A phenylalanine in a loop, preceded by an aspartate and a proline, is the most distinctive residue of the site examined here on transcription elongation factor GreA from the Terrabacteria group. An 86-residue minibinder was varied against this target, and each mutant was compared with its parent, the best design up to that point. All structures and outcomes were computed, and no affinity was measured.

Target sequence: MDSDEVSIGKTVTFVELPDGDEEEYTIVGSAEADPFSGKISNDSPIAQALIGKVKGDEVTITTPGGDMLVKIVRVEQA

Starting binder: QQQQQQQLQQLIEEYKEKFGKNKYIRNILNYGPTGLKSEEEVYRVRDRTMARAREKLKDLSEEDREAVYYLINLKFDNRLEKLRQQ

## Mutant 1

L57->I, in the binder's third helix, underperformed in silico. Neither the starting design nor the mutant could be placed reliably on the target, so no contact explained the difference.

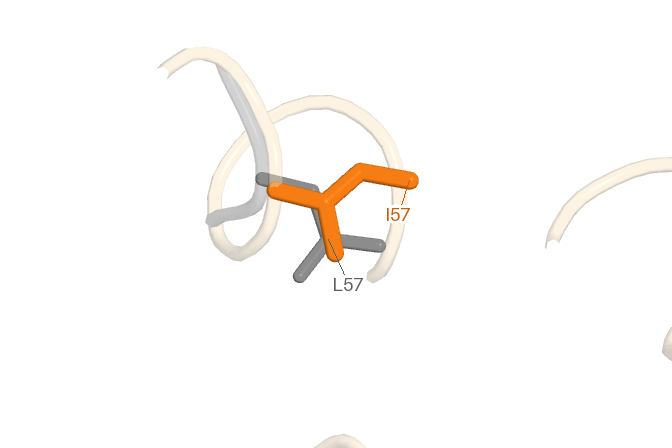
L57->I with no target residue near enough to draw, coloured like all close-ups: old side chain gray, new one orange, any target residues blue. Dashes in these pictures mark polar contacts in a single prediction; some don't hold up in repeat predictions, and the text doesn't count them.

## Mutant 2

Y24->F and N30->I in helix 2, with V45->A in helix 3, came out behind in the prediction. The set removed polar groups and shortened a hydrophobic side chain, but the binding mode remained unresolved and the cause unknown.

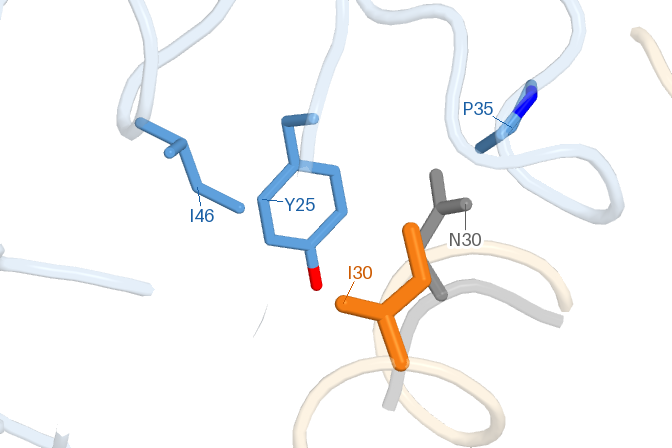
N30->I with target Y25, P35 and I46.

## Mutant 3

Y31->L left predicted affinity about unchanged. With either an aromatic or an aliphatic side chain at this loop position, the binder lacked a dependable placement.

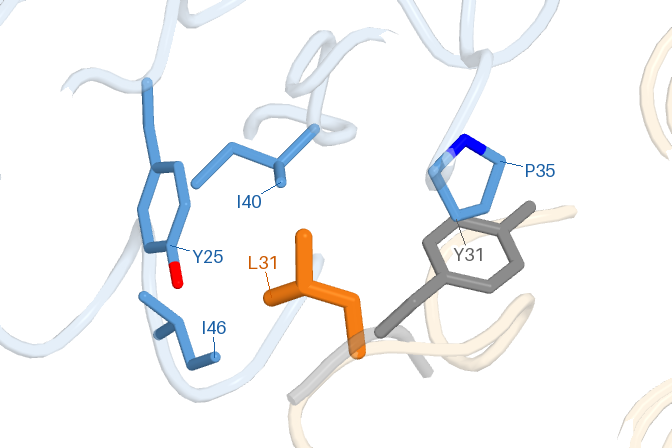
Y31->L with target Y25, P35, I40 and I46.

## Mutant 4

With Y24->H, R52->S and K58->A, predicted affinity rose, and this mutant became the parent. A defined interface appeared. H24 in helix 2 lay against target F36 and hydrogen-bonded to its backbone, while S52 in helix 3 touched the same ring and hydrogen-bonded to target D34. A58, in a loop, made no lasting contact. The small serine may have left room for the ring, although no substitution was tested alone.

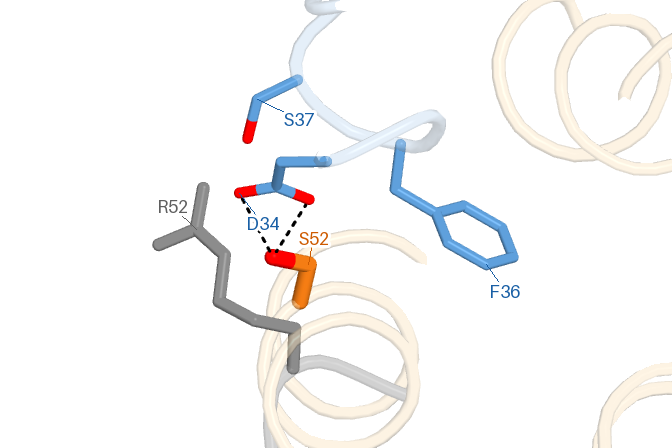
R52->S with target D34, F36 and S37.

## Mutant 5

V45->A and R48->A, both in helix 3, made computed binding go down. V45 had rested on target A31, and R48 had hydrogen-bonded to the backbone of target A31 and A33 while lying along E32 and D34. The mutant had no reliable placement, plausibly because alanines could not supply that reach or those side-chain hydrogen bonds.

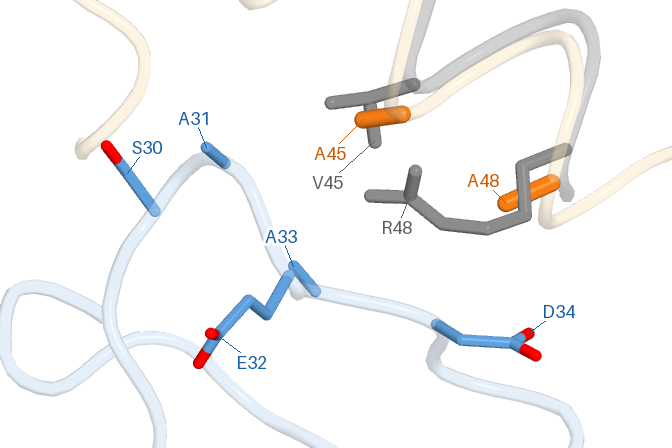
R48->A and V45->A with target S30 through D34.

## Mutant 6

The modelled interface deteriorated with Y31->R. The tyrosine had lain against target P35, and the binding mode became uncertain without it. Aromatic rings pack well on proline, which a flexible, charged arginine probably did less well. The earlier leucine had been tested before there was a defined interface to lose.

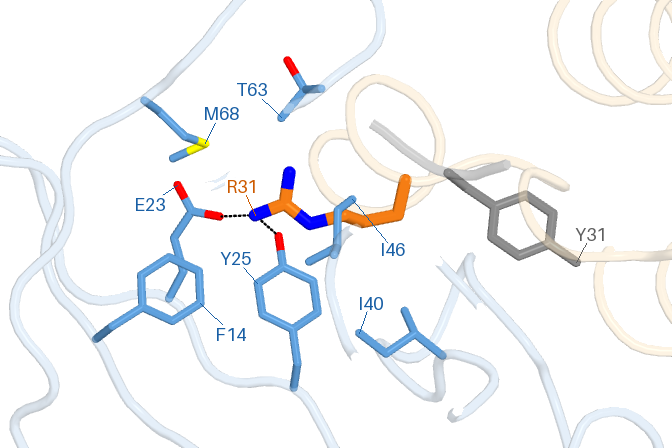
Y31->R with target residues including E23, Y25, I40 and I46.

## Mutant 7

Q9->K, L36->I and V45->F together underperformed in silico. In the parent, Q9 in helix 1 hydrogen-bonded to the backbone of target P64, loop residue L36 touched target S30, and V45 touched target A31. No dependable arrangement survived. Extra bulk at 45 or altered branching at 36 might have spoiled the fit, but the effects were not separated.

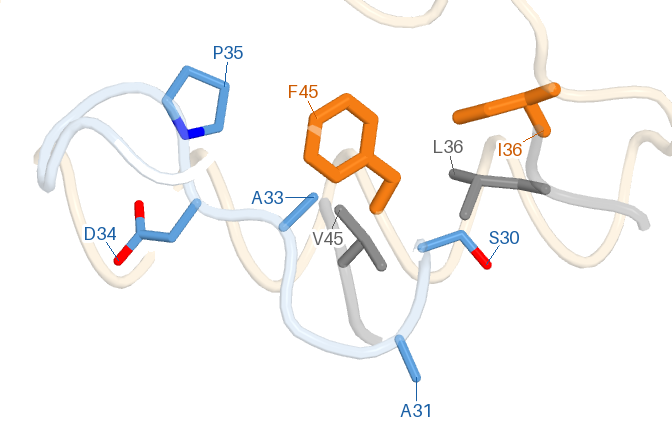
V45->F and L36->I with target S30, A31 and A33 through P35.

## Mutant 8

Q9->M performed about as well as the parent in the prediction and was not kept. Methionine lost the hydrogen bond to target P64 and found no regular partner, while binder R26 gained a salt bridge to target E16. The original bond was apparently dispensable, or its loss was offset.

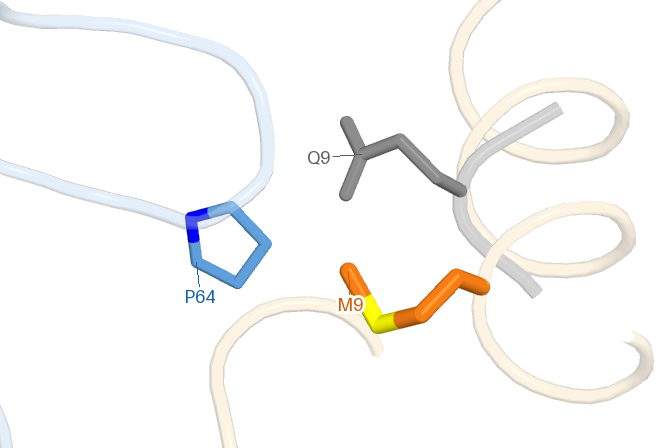
Q9->M with target P64.

## Mutant 9

Predicted affinity fell with I12->N and R48->H. I12 in helix 1 had covered part of target P64, a nonpolar surface that asparagine would suit poorly. Histidine was probably too short to reproduce arginine's bonds to the backbone of target A31 and A33. Either change could have made the binder's placement uncertain.

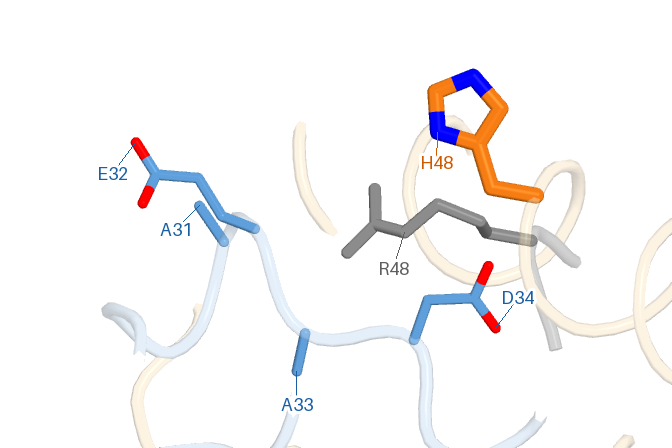
R48->H with target A31 through D34.

## Mutant 10

R26->Y, in helix 2, left computed binding essentially level, and the parent was retained. A salt bridge to target E23 gave way to packing against target M68, suggesting an even trade between charge pairing and nonpolar contact.

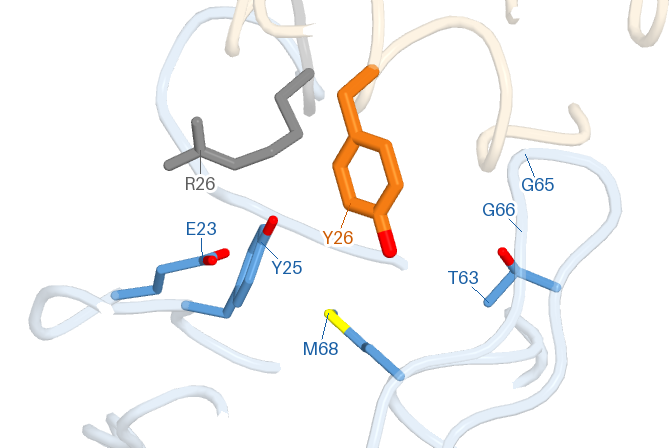
R26->Y with target residues including E23, Y25 and M68.

## Mutant 11

The pair L29->V and T34->M came out behind in the prediction. L29 in helix 2 had only grazed target P64 and G65, as loop residue T34 had grazed target D43. Such light contacts did little to explain why the mutant could no longer be positioned reliably.

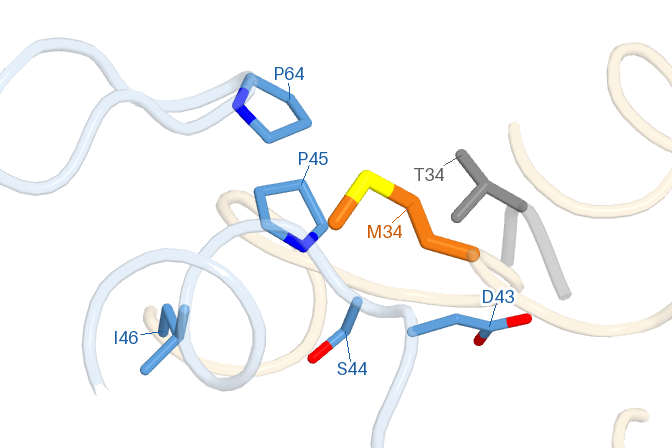
T34->M, overlaid on the parent's pose, with target D43 through I46 and P64.

## Mutant 12

N30->L outperformed the parent in silico and replaced it. The asparagine, in helix 2, had touched and hydrogen-bonded to target T63. Leucine gave up that bond but packed against target I46, T63 and P64, and covering this largely nonpolar patch was probably worth more. Mutant 2 had not been a clean test of hydrophobicity here, since its isoleucine came with other substitutions in an unplaced binder.

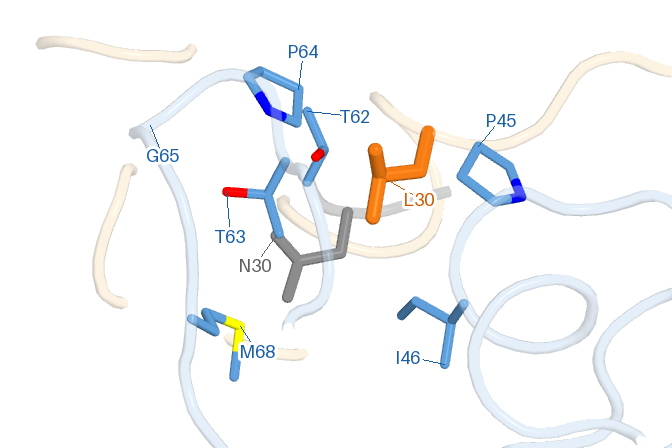
N30->L with target residues including P45, I46, T63 and P64.

## Mutant 13

The modelled interface improved with H24->E and T49->I, and both were carried forward. Residue 24 remained against target F36. In helix 3, T49 had touched only that ring, whereas isoleucine extended over target D34 and P35 as well. Elsewhere, binder K16 met target G65, and binder K23 formed a salt bridge with target E23. The larger nonpolar side chain at 49 was a plausible contributor, though not an isolated one.

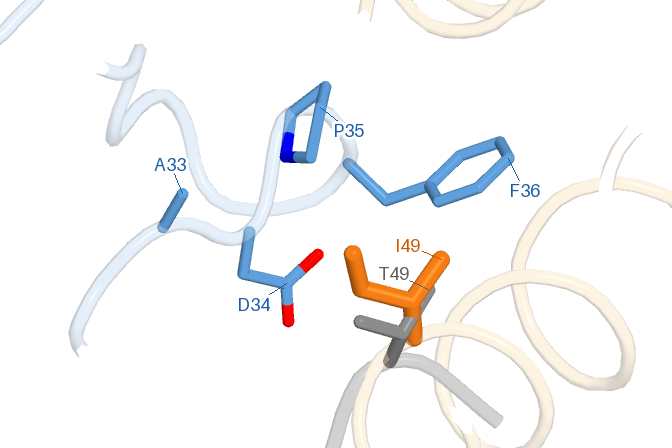
T49->I with target A33 through F36.

## Mutant 14

T34->V lowered predicted affinity sharply. In this parent the loop threonine hydrogen-bonded to target D43, and the mutant lacked a settled binding mode. Valine has nearly the same shape but a methyl in place of the hydroxyl, which pointed to the importance of that bond. The methionine of mutant 11 had also lacked a hydroxyl.

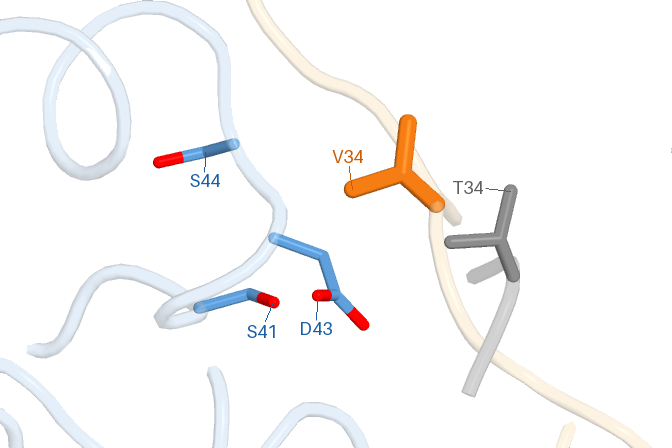
T34->V with target S41, D43 and S44.

## Mutant 15

K56->H, in helix 3, came out far behind in the prediction. The lysine had lain against target F36, and histidine left the binder's position unresolved. Lysine's long aliphatic stem and positive charge both suit an aromatic ring, and a shorter, mostly neutral histidine may have offered neither advantage.

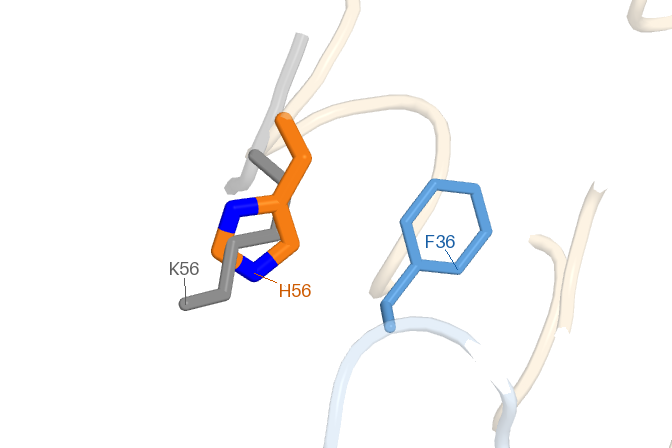
K56->H, overlaid on the parent's pose, with target F36.

## Mutant 16

Computed binding went down steeply with E13->K, G32->L and L36->T, and no reliable complex emerged. Neither E13 in helix 1 nor G32 in the loop had consistently touched the target, whereas L36 had rested on target S30. Losing that packing or the glycine's backbone freedom could have disturbed the loop, but the charge reversal could not be excluded.

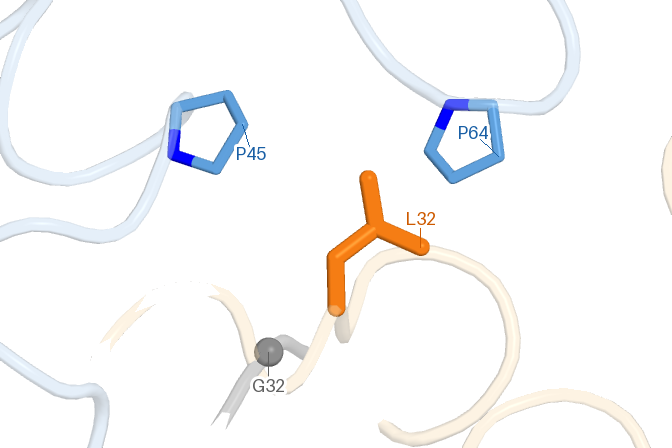
G32->L with target P45 and P64.

## Mutant 17

With K16->Y, in helix 1, predicted affinity rose, and the substitution was kept. Lysine had touched target G65 and hydrogen-bonded to its backbone. Tyrosine spread across target T63, P64 and G65 and hydrogen-bonded to T63. Its broad ring and hydroxyl probably suited a turn offering both nonpolar surface and a polar partner.

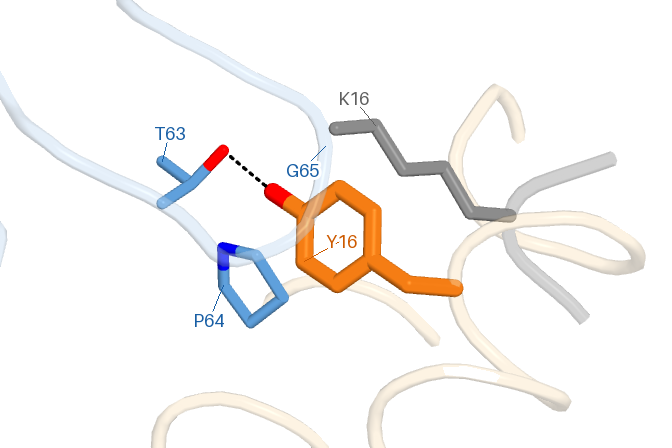
K16->Y, with the parent overlaid on the new pose, beside target T63, P64 and G65.

## The final design

Mutant 17 was the best design overall. It far outperformed the start in silico and had a confidently predicted interface. It carried K16->Y, Y24->E (by way of histidine), N30->L, T49->I, R52->S and K58->A.

Final binder: QQQQQQQLQQLIEEYYEKFGKNKEIRNILLYGPTGLKSEEEVYRVRDRIMASAREKLADLSEEDREAVYYLINLKFDNRLEKLRQQ

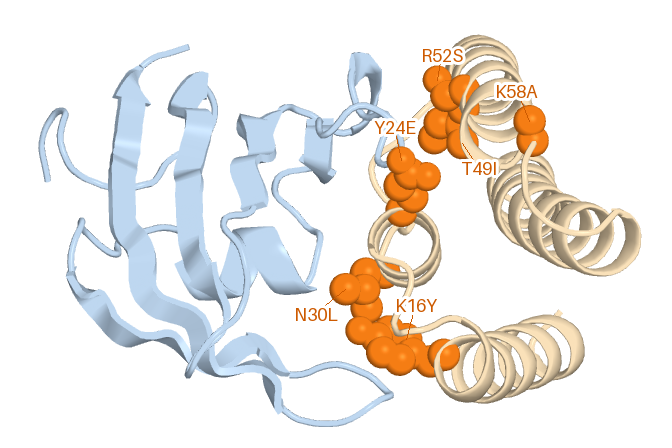
The final complex, with the target pale blue, the binder pale orange and side chains that differ from the start as orange spheres.

## What the predictions favored

The predictions favored surrounding target F36, here with binder E24, I28, I49, S52, A53, K56, L57 and I72. Lysine at 56 had the most direct support. A hydrophobic residue at 49 and a small hydroxyl-bearing one at 52, bonded to target D34, each arrived alongside other substitutions. Next to these, tyrosine at 31 was preferred to arginine against target P35.

Around target I46, T63 and P64, the models favored leucine at binder position 30 and tyrosine at 16, each supported by a single substitution. Among the polar contacts, threonine at 34 appeared important as a partner for target D43. Arginine at 48 bound the target backbone at A31 and A33, while binder K23 and R26 paired with target E23.

The clearest changes to avoid were removing the hydroxyl at binder position 34 and placing histidine at 56. Replacing L36, V45 or R48 was also disfavored, though only in combinations. Positions 9 and 26 were more forgiving, accepting methionine and tyrosine, respectively, with little change in predicted affinity.